# Reading a Designed Interface on Lumazine Synthase

## The starting complex

The target was 6,7-dimethyl-8-ribityllumazine synthase from *Herpetosiphon aurantiacus*, an enzyme of riboflavin synthesis. The binder was an 82-residue minibinder made of three helices.

Target sequence: MNVIEGNLIGTGLRVAIVIARWNDFIGGNLLEGAVNTLKRHGVNDDDISVAWCPGSYEIPLVVKKIAERGQHDAIITLGAVIRGATSHYEVVVNAVSSGVTKVMHDTGIPVLLGVLTTDTIEQAIERAGTKAGNKGSECAVAAIEMANLLKQL

Starting binder sequence: HHTEEEKREARRERILKHLREQYEQFLRRVARAAKEAEDSEEGREYLRKVLKIFRRFLRWARRTIRMIENGEDEILERYFDR

This is the structural model for those sequences.
């Protein structure tokens, strides 16, 4: 049996992070978790780039531009979409999910979805480095694994 | 034009109401975390983590209020319910 898998050694990897400014009280903690985890796995600080955009709806366009330049081994998306009083929540969630998926398939670059989508602020807090881990850190590990996996394929 | 002023006031009221609701939810979370901190070191560590995010929230809320004061509420509405 020939097993192909990515290791968790980040040395030499170039990682882009696209993060939404809206709700950046959550996003800031996600970013901290992602960056700290990338560095702990050997990604050089100089090989991490961070692009801020206004809201999560804008994330797919920024990801597309970055991916098309072909200068990164993985892209991490971070943000928080917290359900409000209107149906705009579903519109944003669908646009982010669909847009990120399309970029990943069109370019072959792994794009990790670290945009939290929650009904309450409390749910977002739990996933941003308190009781239920840090989604940004989880995405960083997956980004390293995917980048190393894809280099073998 | 006074119709536009009515829309603007309604928009500001929606944004401020949402901010107040988020703040109240956050305070309840902080209060719960503070209560857990009385019982264990794990609870105290949780409180520290929640307070870190709370400080970020206060900065974010102040920026948002400043945008409302500067007449940028239309921009805020594009993102506030998202």
């Amino acid at each position: 049996m020939n097993v192909i898998e990515g290791n968790l050694i980040g040395t030499g990897l170039r990682v882009a992070i696209v993060i939404a400014r809206w709700n950046d009280f959550i996003g800031g903690n996600l970013l901290e978790g992602a960056v700290n985890t990338l560095k702990r796995h050997g990604v050089n600080d100089d090989d991490i780039s961070v692009a801020w955009c206004p809201g999560s709806y804008e994330i797919p366009l920024v990801v597309k531009k970055i991916a098309e330049r072909g200068q990164h081994d993985a892209i991490i998306t971070l943000g928080a979409v917290i359900r409000g009083a209107t149906s705009h929540y579903e519109v944003v969630v669908n646009a982010v999910s669909s847009g990120v998926t399309k970029v990943m398939h069109d370019t072959g670059i792994p794009v990790l979805l670290g945009v939290l989508t929650t009904d309450t602020i409390e749910q977002a807090i739990e996933r941003a480095g308190t009781k239920a881990g840090n989604k940004g850190s989880e995405c960083a590990v997956a980004a390293i694994e995917m980048a190393n996996l894809l280099k073998q394929l | 034009h006074h119709t536009e002023e009515e829309k603007r006031e309604a928009r500001r009221e929606r944004i401020l109401k949402h901010l107040r609701e988020q703040y109240e939810q956050f305070l309840r979370r902080v209060a719960r975390a503070a209560k857990e901190a009385e019982d264990s070191e794990e609870g105290r560590e949780y409180l520290r983590k929640v307070l870190k995010i709370f400080r970020r929230f206060l900065r974010w809320a102040r920026r948002t209020i400043r945008m409302i004061e500067n007449g940028e509420d239309e921009i805020l509405e594009r993102y506030f319910d998202r």

Helix 1 of the binder lay along one target helix, with Q22, Q25 and F26 against the target's I121 and R29 beside E122 and E126. Helix 2 crossed the middle. There, binder residues I53, R56, F57 and W60 surrounded the target's F25, while Y46 and K49 met the loop at T130. Helix 3 closed the far side, where Y79 and F80 met the target's W22. The last residue, R82, rested on V92. Charged pairs ringed these contacts, including binder K52 with target E32 and binder R63 with target D24.

Structures and outcomes here are computed, not measured: each effect was read by comparing how a structure prediction model scored the interfaces. Each variant is compared with the parent, the best design up to that point.

## Helix 3 and the end of helix 1

The first change modeled was F80L, and it appeared to leave binding to the target essentially unaffected. In the parent, binder F80 lay against the target's W22 from helix 3. Leucine is smaller and not aromatic, and it kept only a marginal contact there. The likely inference is that this edge of W22 contributed little through position 80. The swap was not carried forward.

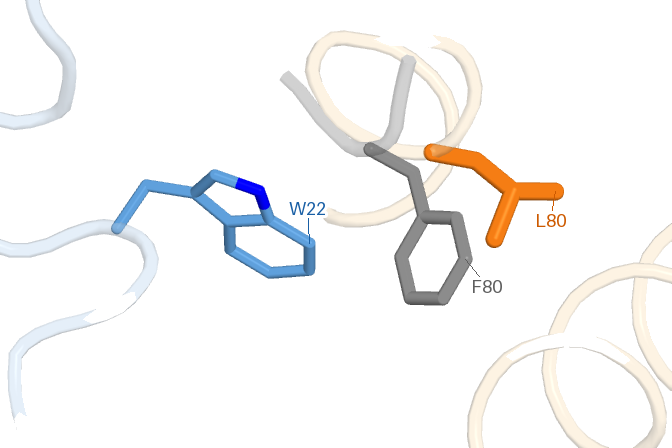
F80L beside the target's W22, with the old side chain in gray, the new one in orange and the target in blue. Here and below, any dashes link polar atoms that lie close in one sampled model; a bond that most other predictions lack is treated as absent in the text.

The binder was next altered by F26N/Y79L, and its predicted grip on the target was greatly loosened. F26 had filled a greasy patch formed by the target's F25, I121 and I125. Y79 had touched W22, P54 and G55, and its backbone had hydrogen-bonded to W22. The model no longer placed either new residue reliably, so their contacts cannot be read. Polar asparagine probably suited the greasy patch poorly, but the pair does not show which swap did the damage. The parent stayed as it was.

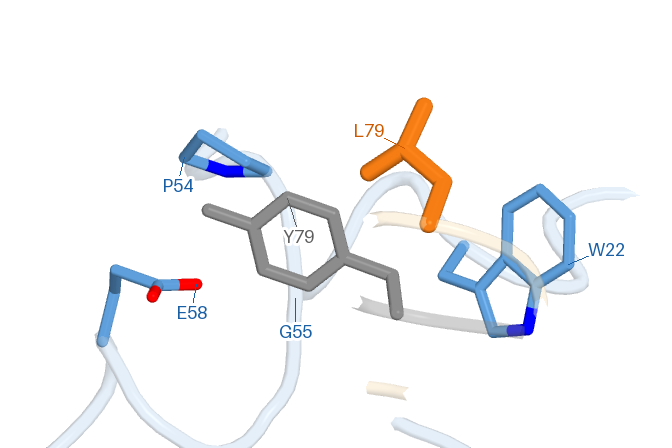
Y79L near the target's W22, P54, G55 and E58.

Once R29K/R82Q was made, the predicted interaction with the target was strengthened. At position 29 on helix 1, lysine kept the contact with the target's E122 and the salt bridge to E126, and also reached I125. At the C-terminus, R82 had only rested on V92. Q82 kept that contact, its side chain hydrogen-bonded to the backbone of the target's S56 and Y57, and its own backbone bonded to N23. An uncharged polar side chain plausibly suits exposed backbone, though the swaps were not separated. Both were carried forward into a new parent.

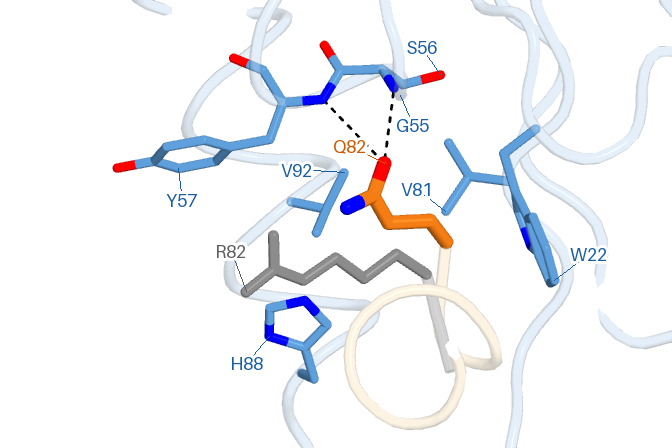
R82Q near the target's W22, G55, S56, Y57, V81, H88 and V92.

## Helix 2 against W22, N23 and F25

After W60F, the predicted affinity for the target was higher. Position 60 faces the target's W22, N23 and F25, and the smaller phenylalanine touched the same three residues as tryptophan had. Elsewhere, binder Q22 regained its contact with I121, and Q82 gained a hydrogen bond to H88. These shifts are modest, and the contacts do not fully explain the gain. As a single swap, however, the improvement belongs to position 60, and F60 joined the parent.

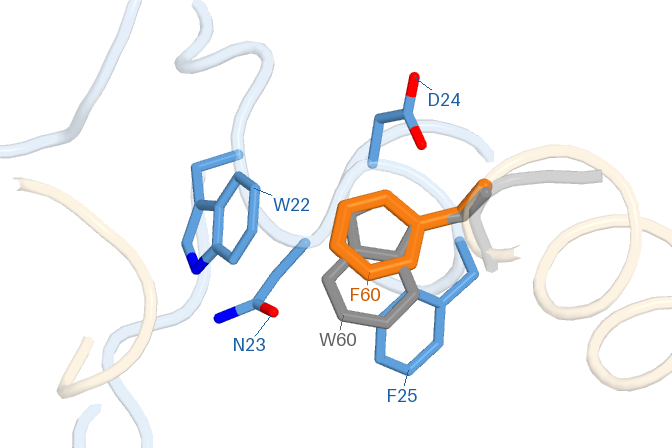
W60F near the target's W22, N23, D24 and F25.

With R32V/F60L, the binder was predicted to hold the target much less strongly. R32 on helix 1 had paired with the target's E122, and uncharged valine made no steady contact. L60 still met N23 and F25 but lost W22, and Q82 lost its contacts with H88. Losing a charge pair and an aromatic ring together may account for the drop, but their shares are unknown. Neither swap was kept.

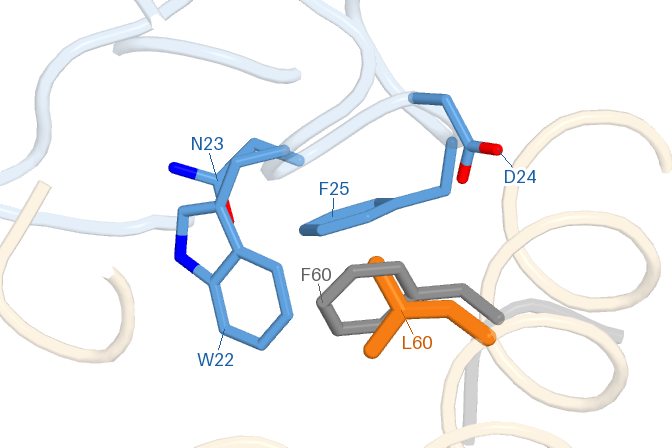
F60L near the target's W22, N23, D24 and F25.

The next variant modeled was K29I/F60V/F80W, and it appeared to impair binding to the target severely. I29 still touched E122 but could not pair with E126. V60 made only slight contact with D24 and F25, and W80 made little contact with W22 or A85. Two hydrogen bonds to the target's H88, from the backbone of R78 and from Q82, also disappeared. Valine is probably too small to replace the ring at position 60, but three swaps at once leave the blame shared. The parent stood.

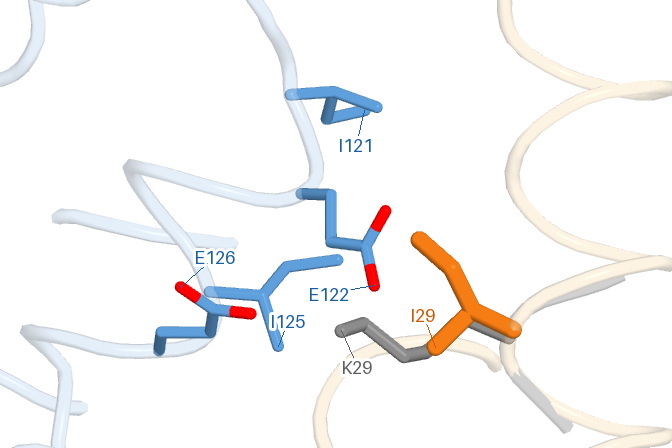
K29I near the target's I121, E122, I125 and E126.

## The T130 loop and the helix around E122

The binder was then altered by K49R, and its predicted grip on the target was kept about as it was. K49 sits on helix 2 against the target's T130, and arginine held the same contact. Both side chains are long and positively charged, which probably explains why the exchange mattered so little. Lysine remained in the parent.

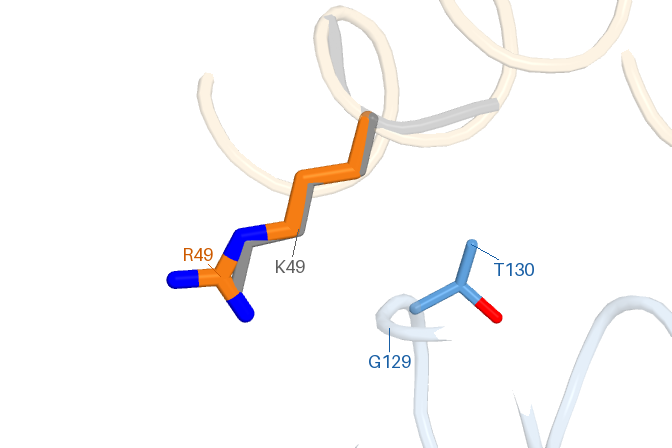
K49R near the target's G129 and T130.

Once R12K/F60Q/Q82R was made, the predicted interaction with the target was badly undermined. Position 12 had no steady target contact before or after. Q60 hydrogen-bonded to the backbone of N23 and kept F25, but lost W22. R82 exchanged its contacts with N23, I82, H88 and V92 for Y57 and a salt bridge to E58. One new charge pair evidently did not make up for the rest, though positions 60 and 82 cannot be judged separately here. All three swaps were dropped.

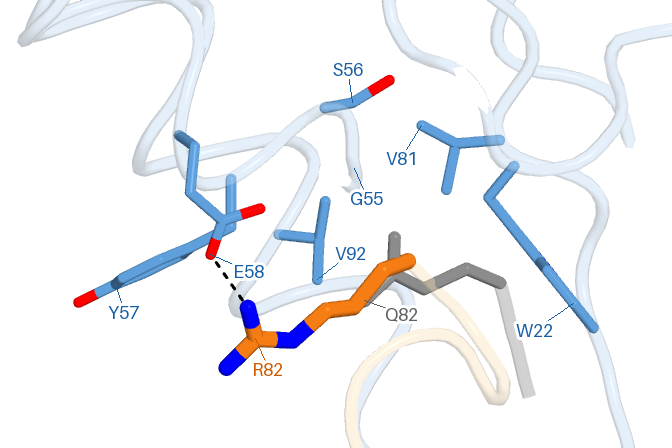
Q82R near the target's W22, G55, S56, Y57, E58, V81 and V92.

After K29N, the predicted affinity for the target was about the same. Asparagine still touched the target's E122 and hydrogen-bonded to it, but the salt bridge to E126 was gone. Binder Q25 also lost I121, and the backbone of R78 lost H88. Since this was a single swap, the E126 salt bridge appears dispensable, perhaps because the new bond to E122 compensated. K29 stayed.

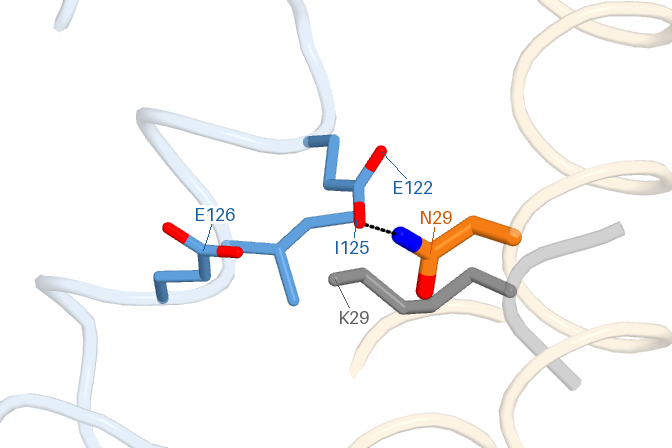
K29N near the target's E122, I125 and E126.

With Q25S/R32K/R56Y, the binder was predicted to bind the target less strongly. S25 was too short to keep more than a trace of contact with I121 and E122. K32, though still positive, made no steady contact with E122. R56 on helix 2 had touched F25 and G28, bonded to N29 and paired with E32, whereas Y56 kept only F25 and a hydrogen bond to E32. Losing positive charge beside E32 is a plausible cost, but not an isolated one. The parent was unchanged.

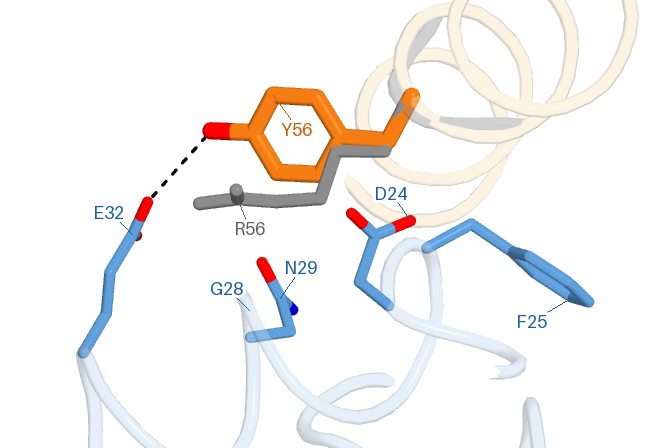
R56Y near the target's D24, F25, G28, N29 and E32.

## The W22 loop and the binder's C-terminus

What was modeled next was F60I/Y79K, and it appeared to impair binding to the target severely. F60 had touched W22, N23 and F25, and Y79 had covered W22, P54 and G55. Neither replacement was placed dependably, so no new contacts can be described. Both swaps removed an aromatic ring near W22, which may be the common weakness. Neither was adopted.

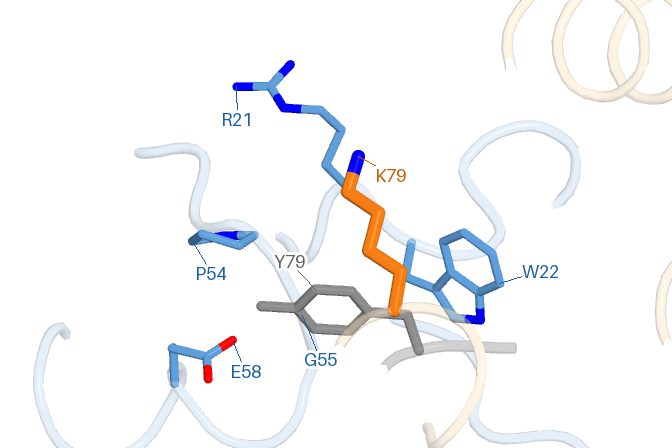
Y79K near the target's R21, W22, P54, G55 and E58.

The binder was altered by F26L/R63E/Q82A, and its predicted grip on the target was loosened. L26 kept only a faint contact with I125. E63 lost the salt bridge to the target's D24, and two negative charges would be expected to repel. A82 kept a backbone bond to I82 but had no side chain to reach H88 or V92. Any of the three could have contributed, and none was retained.

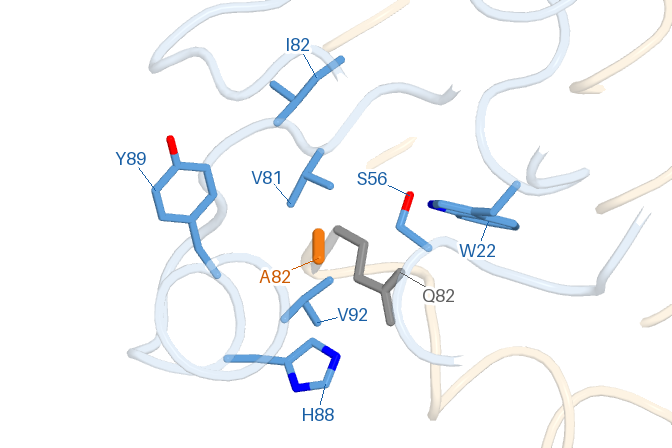
Q82A near the target's W22, S56, V81, I82, H88, Y89 and V92.

Once R78K was made, the predicted interaction with the target was preserved much as in the parent. The backbone of R78, on helix 3, had hydrogen-bonded to the target's H88, and K78 was left with only marginal contact. That bond therefore seems to have carried little weight. R78 remained.

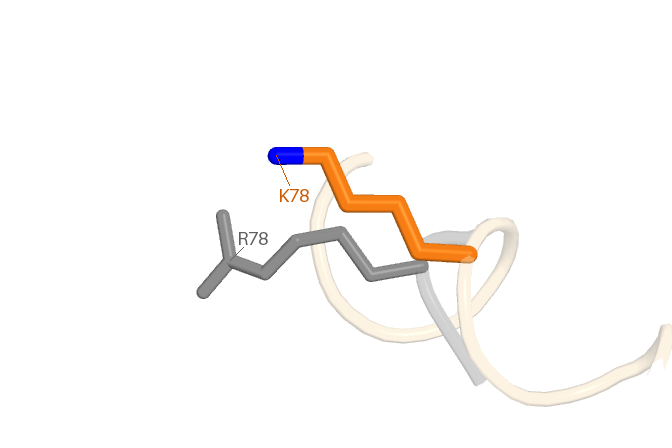
R78K on helix 3, where no target residue is close enough to be drawn.

After F60Y, the predicted affinity for the target was lower. Tyrosine kept an aromatic ring against N23 and F25 but lost W22, and Q82 lost its bond to H88. The added hydroxyl is the only chemical difference, so a polar group probably fits poorly here. F60 stayed in place.

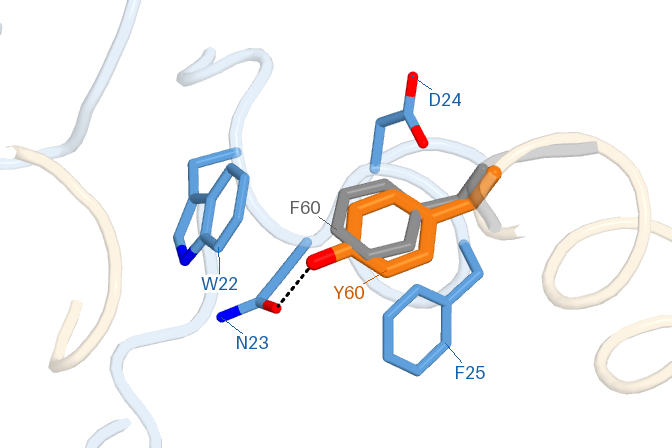
F60Y near the target's W22, N23, D24 and F25.

## Contacts shared between the helices

With Y46W/I53Y/R78Y, the binder was predicted to bind the target much less strongly. W46 kept T130 and K131, and Y78 bonded to E58. Y53 touched more of the target than I53 had, adding I26 and T130 and a hydrogen bond to the backbone of A128. Yet on helix 1, Q25 and F26 lost I121, and K29 lost E126. The bulkier residues may have disturbed that neighboring contact, so local gains did not guarantee a better whole. The swaps were set aside.

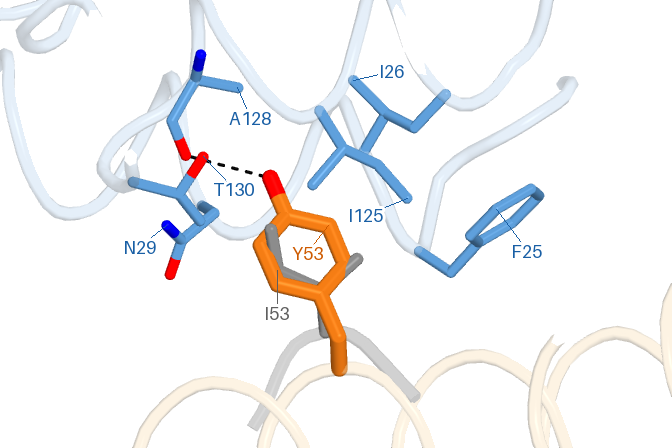
I53Y near the target's F25, I26, N29, I125, A128 and T130.

The next variant modeled was K49V/I53V/D81L, and it appeared to impair binding to the target severely. V49 still touched T130 and added G129. V53, one carbon shorter than isoleucine, lost N29, and L81 could not replace the hydrogen bond from D81 to T86. Contacts from Q25, R78 and Q82 were lost too. Lost size and polarity may both have mattered, but the swaps cannot be ranked. The parent was kept.

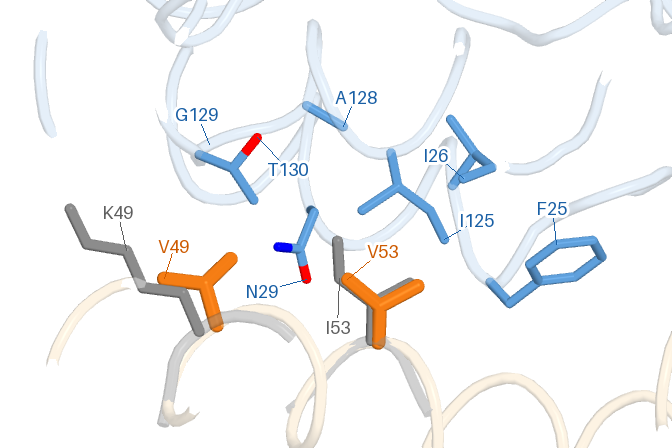
I53V and K49V near the target's F25, I26, N29, I125, A128, G129 and T130.

The binder was altered by F26I/K29L/L76V, and its predicted grip on the target was tightened. I26 gave up F25 but kept I121 and I125. L29 lost the salt bridge to E126, yet touched E122 and I125. V76 nearly let go of W22. Q82 now bonded through its side chain to the backbone of S56 and Y57, while its bonds to N23 and H88 were lost. Greasy side chains plausibly suit the I121 and I125 patch, though no single swap earns the credit. All three entered the new parent.

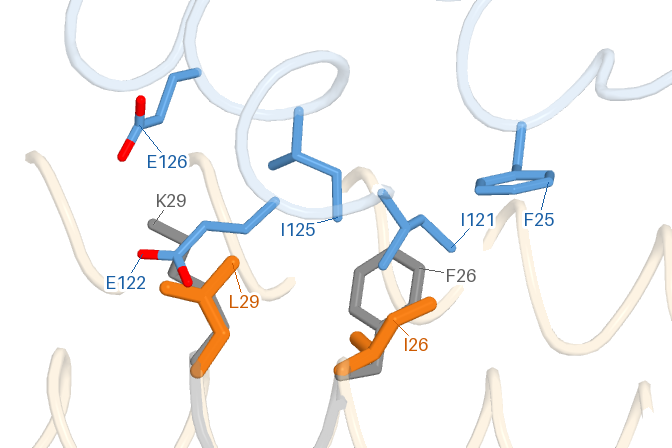
F26I and K29L near the target's F25, I121, E122, I125 and E126.

Once F60R was made, the predicted interaction with the target was undermined. R60 still touched W22 and F25 but lost N23. Y79 gained E58, while Q82 exchanged its side-chain bond to the backbone of S56 for a backbone-to-backbone one. A charged side chain probably suits this largely aromatic site poorly, even when it reaches W22. F60 was retained.

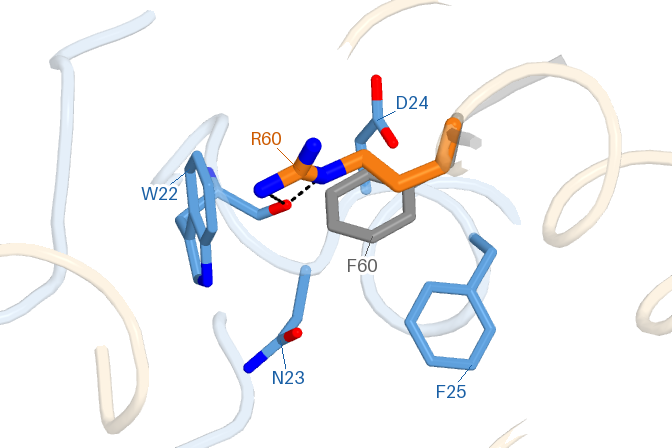
F60R near the target's W22, N23, D24 and F25.

## The final design

The best design overall was the parent carrying F26I, R29L, W60F, L76V and R82Q relative to the start. It was predicted to bind far better than the starting design. Whether it binds in reality is unknown.

Final binder sequence: HHTEEEKREARRERILKHLREQYEQILRLVARAAKEAEDSEEGREYLRKVLKIFRRFLRFARRTIRMIENGEDEIVERYFDQ

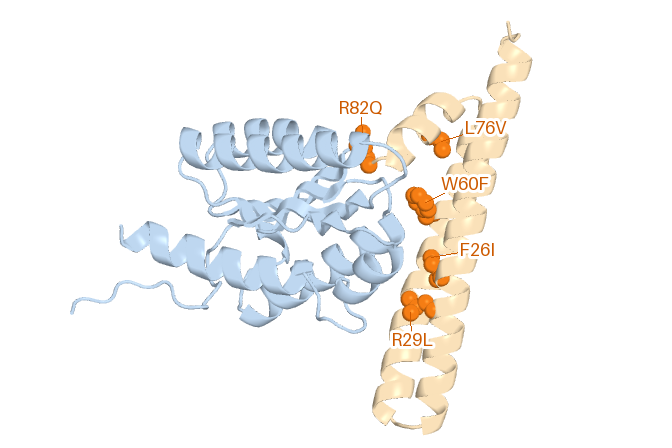
The whole final complex, with the target in pale blue, the binder in pale orange and the side chains that differ from the start as orange spheres.

## What this target wants from a binder

The predictions favor phenylalanine at position 60, against the target's W22, N23 and F25. This is the best-supported lesson: tryptophan, tyrosine and arginine each did worse as single swaps, and leucine, valine, glutamine and isoleucine appeared only in weaker combinations. Touching W22 was not enough, since tryptophan and arginine did so too.

On helix 1, the patch around the target's I121 and I125 seems to accept greasy side chains, with isoleucine at 26 and leucine at 29 in the best design. Asparagine at 26 is best avoided, though it was tested only alongside Y79L. Position 29 is tolerant, and its salt bridge to E126 is not essential. Arginine at 32, facing E122, is worth keeping, since valine and lysine both appeared in weaker combinations.

On helix 2, the predictions favor isoleucine at 53, arginine at 56 and a positive charge at 63 opposite D24, all with the doubt that comes from grouped swaps. Position 49 accepts lysine or arginine.

On helix 3, tyrosine at 79 looks valuable beside W22, P54 and G55, while positions 78 and 80 allow conservative change. At the C-terminus, glutamine at 82 looks better than arginine or alanine, probably because it can bond to exposed backbone without adding charge.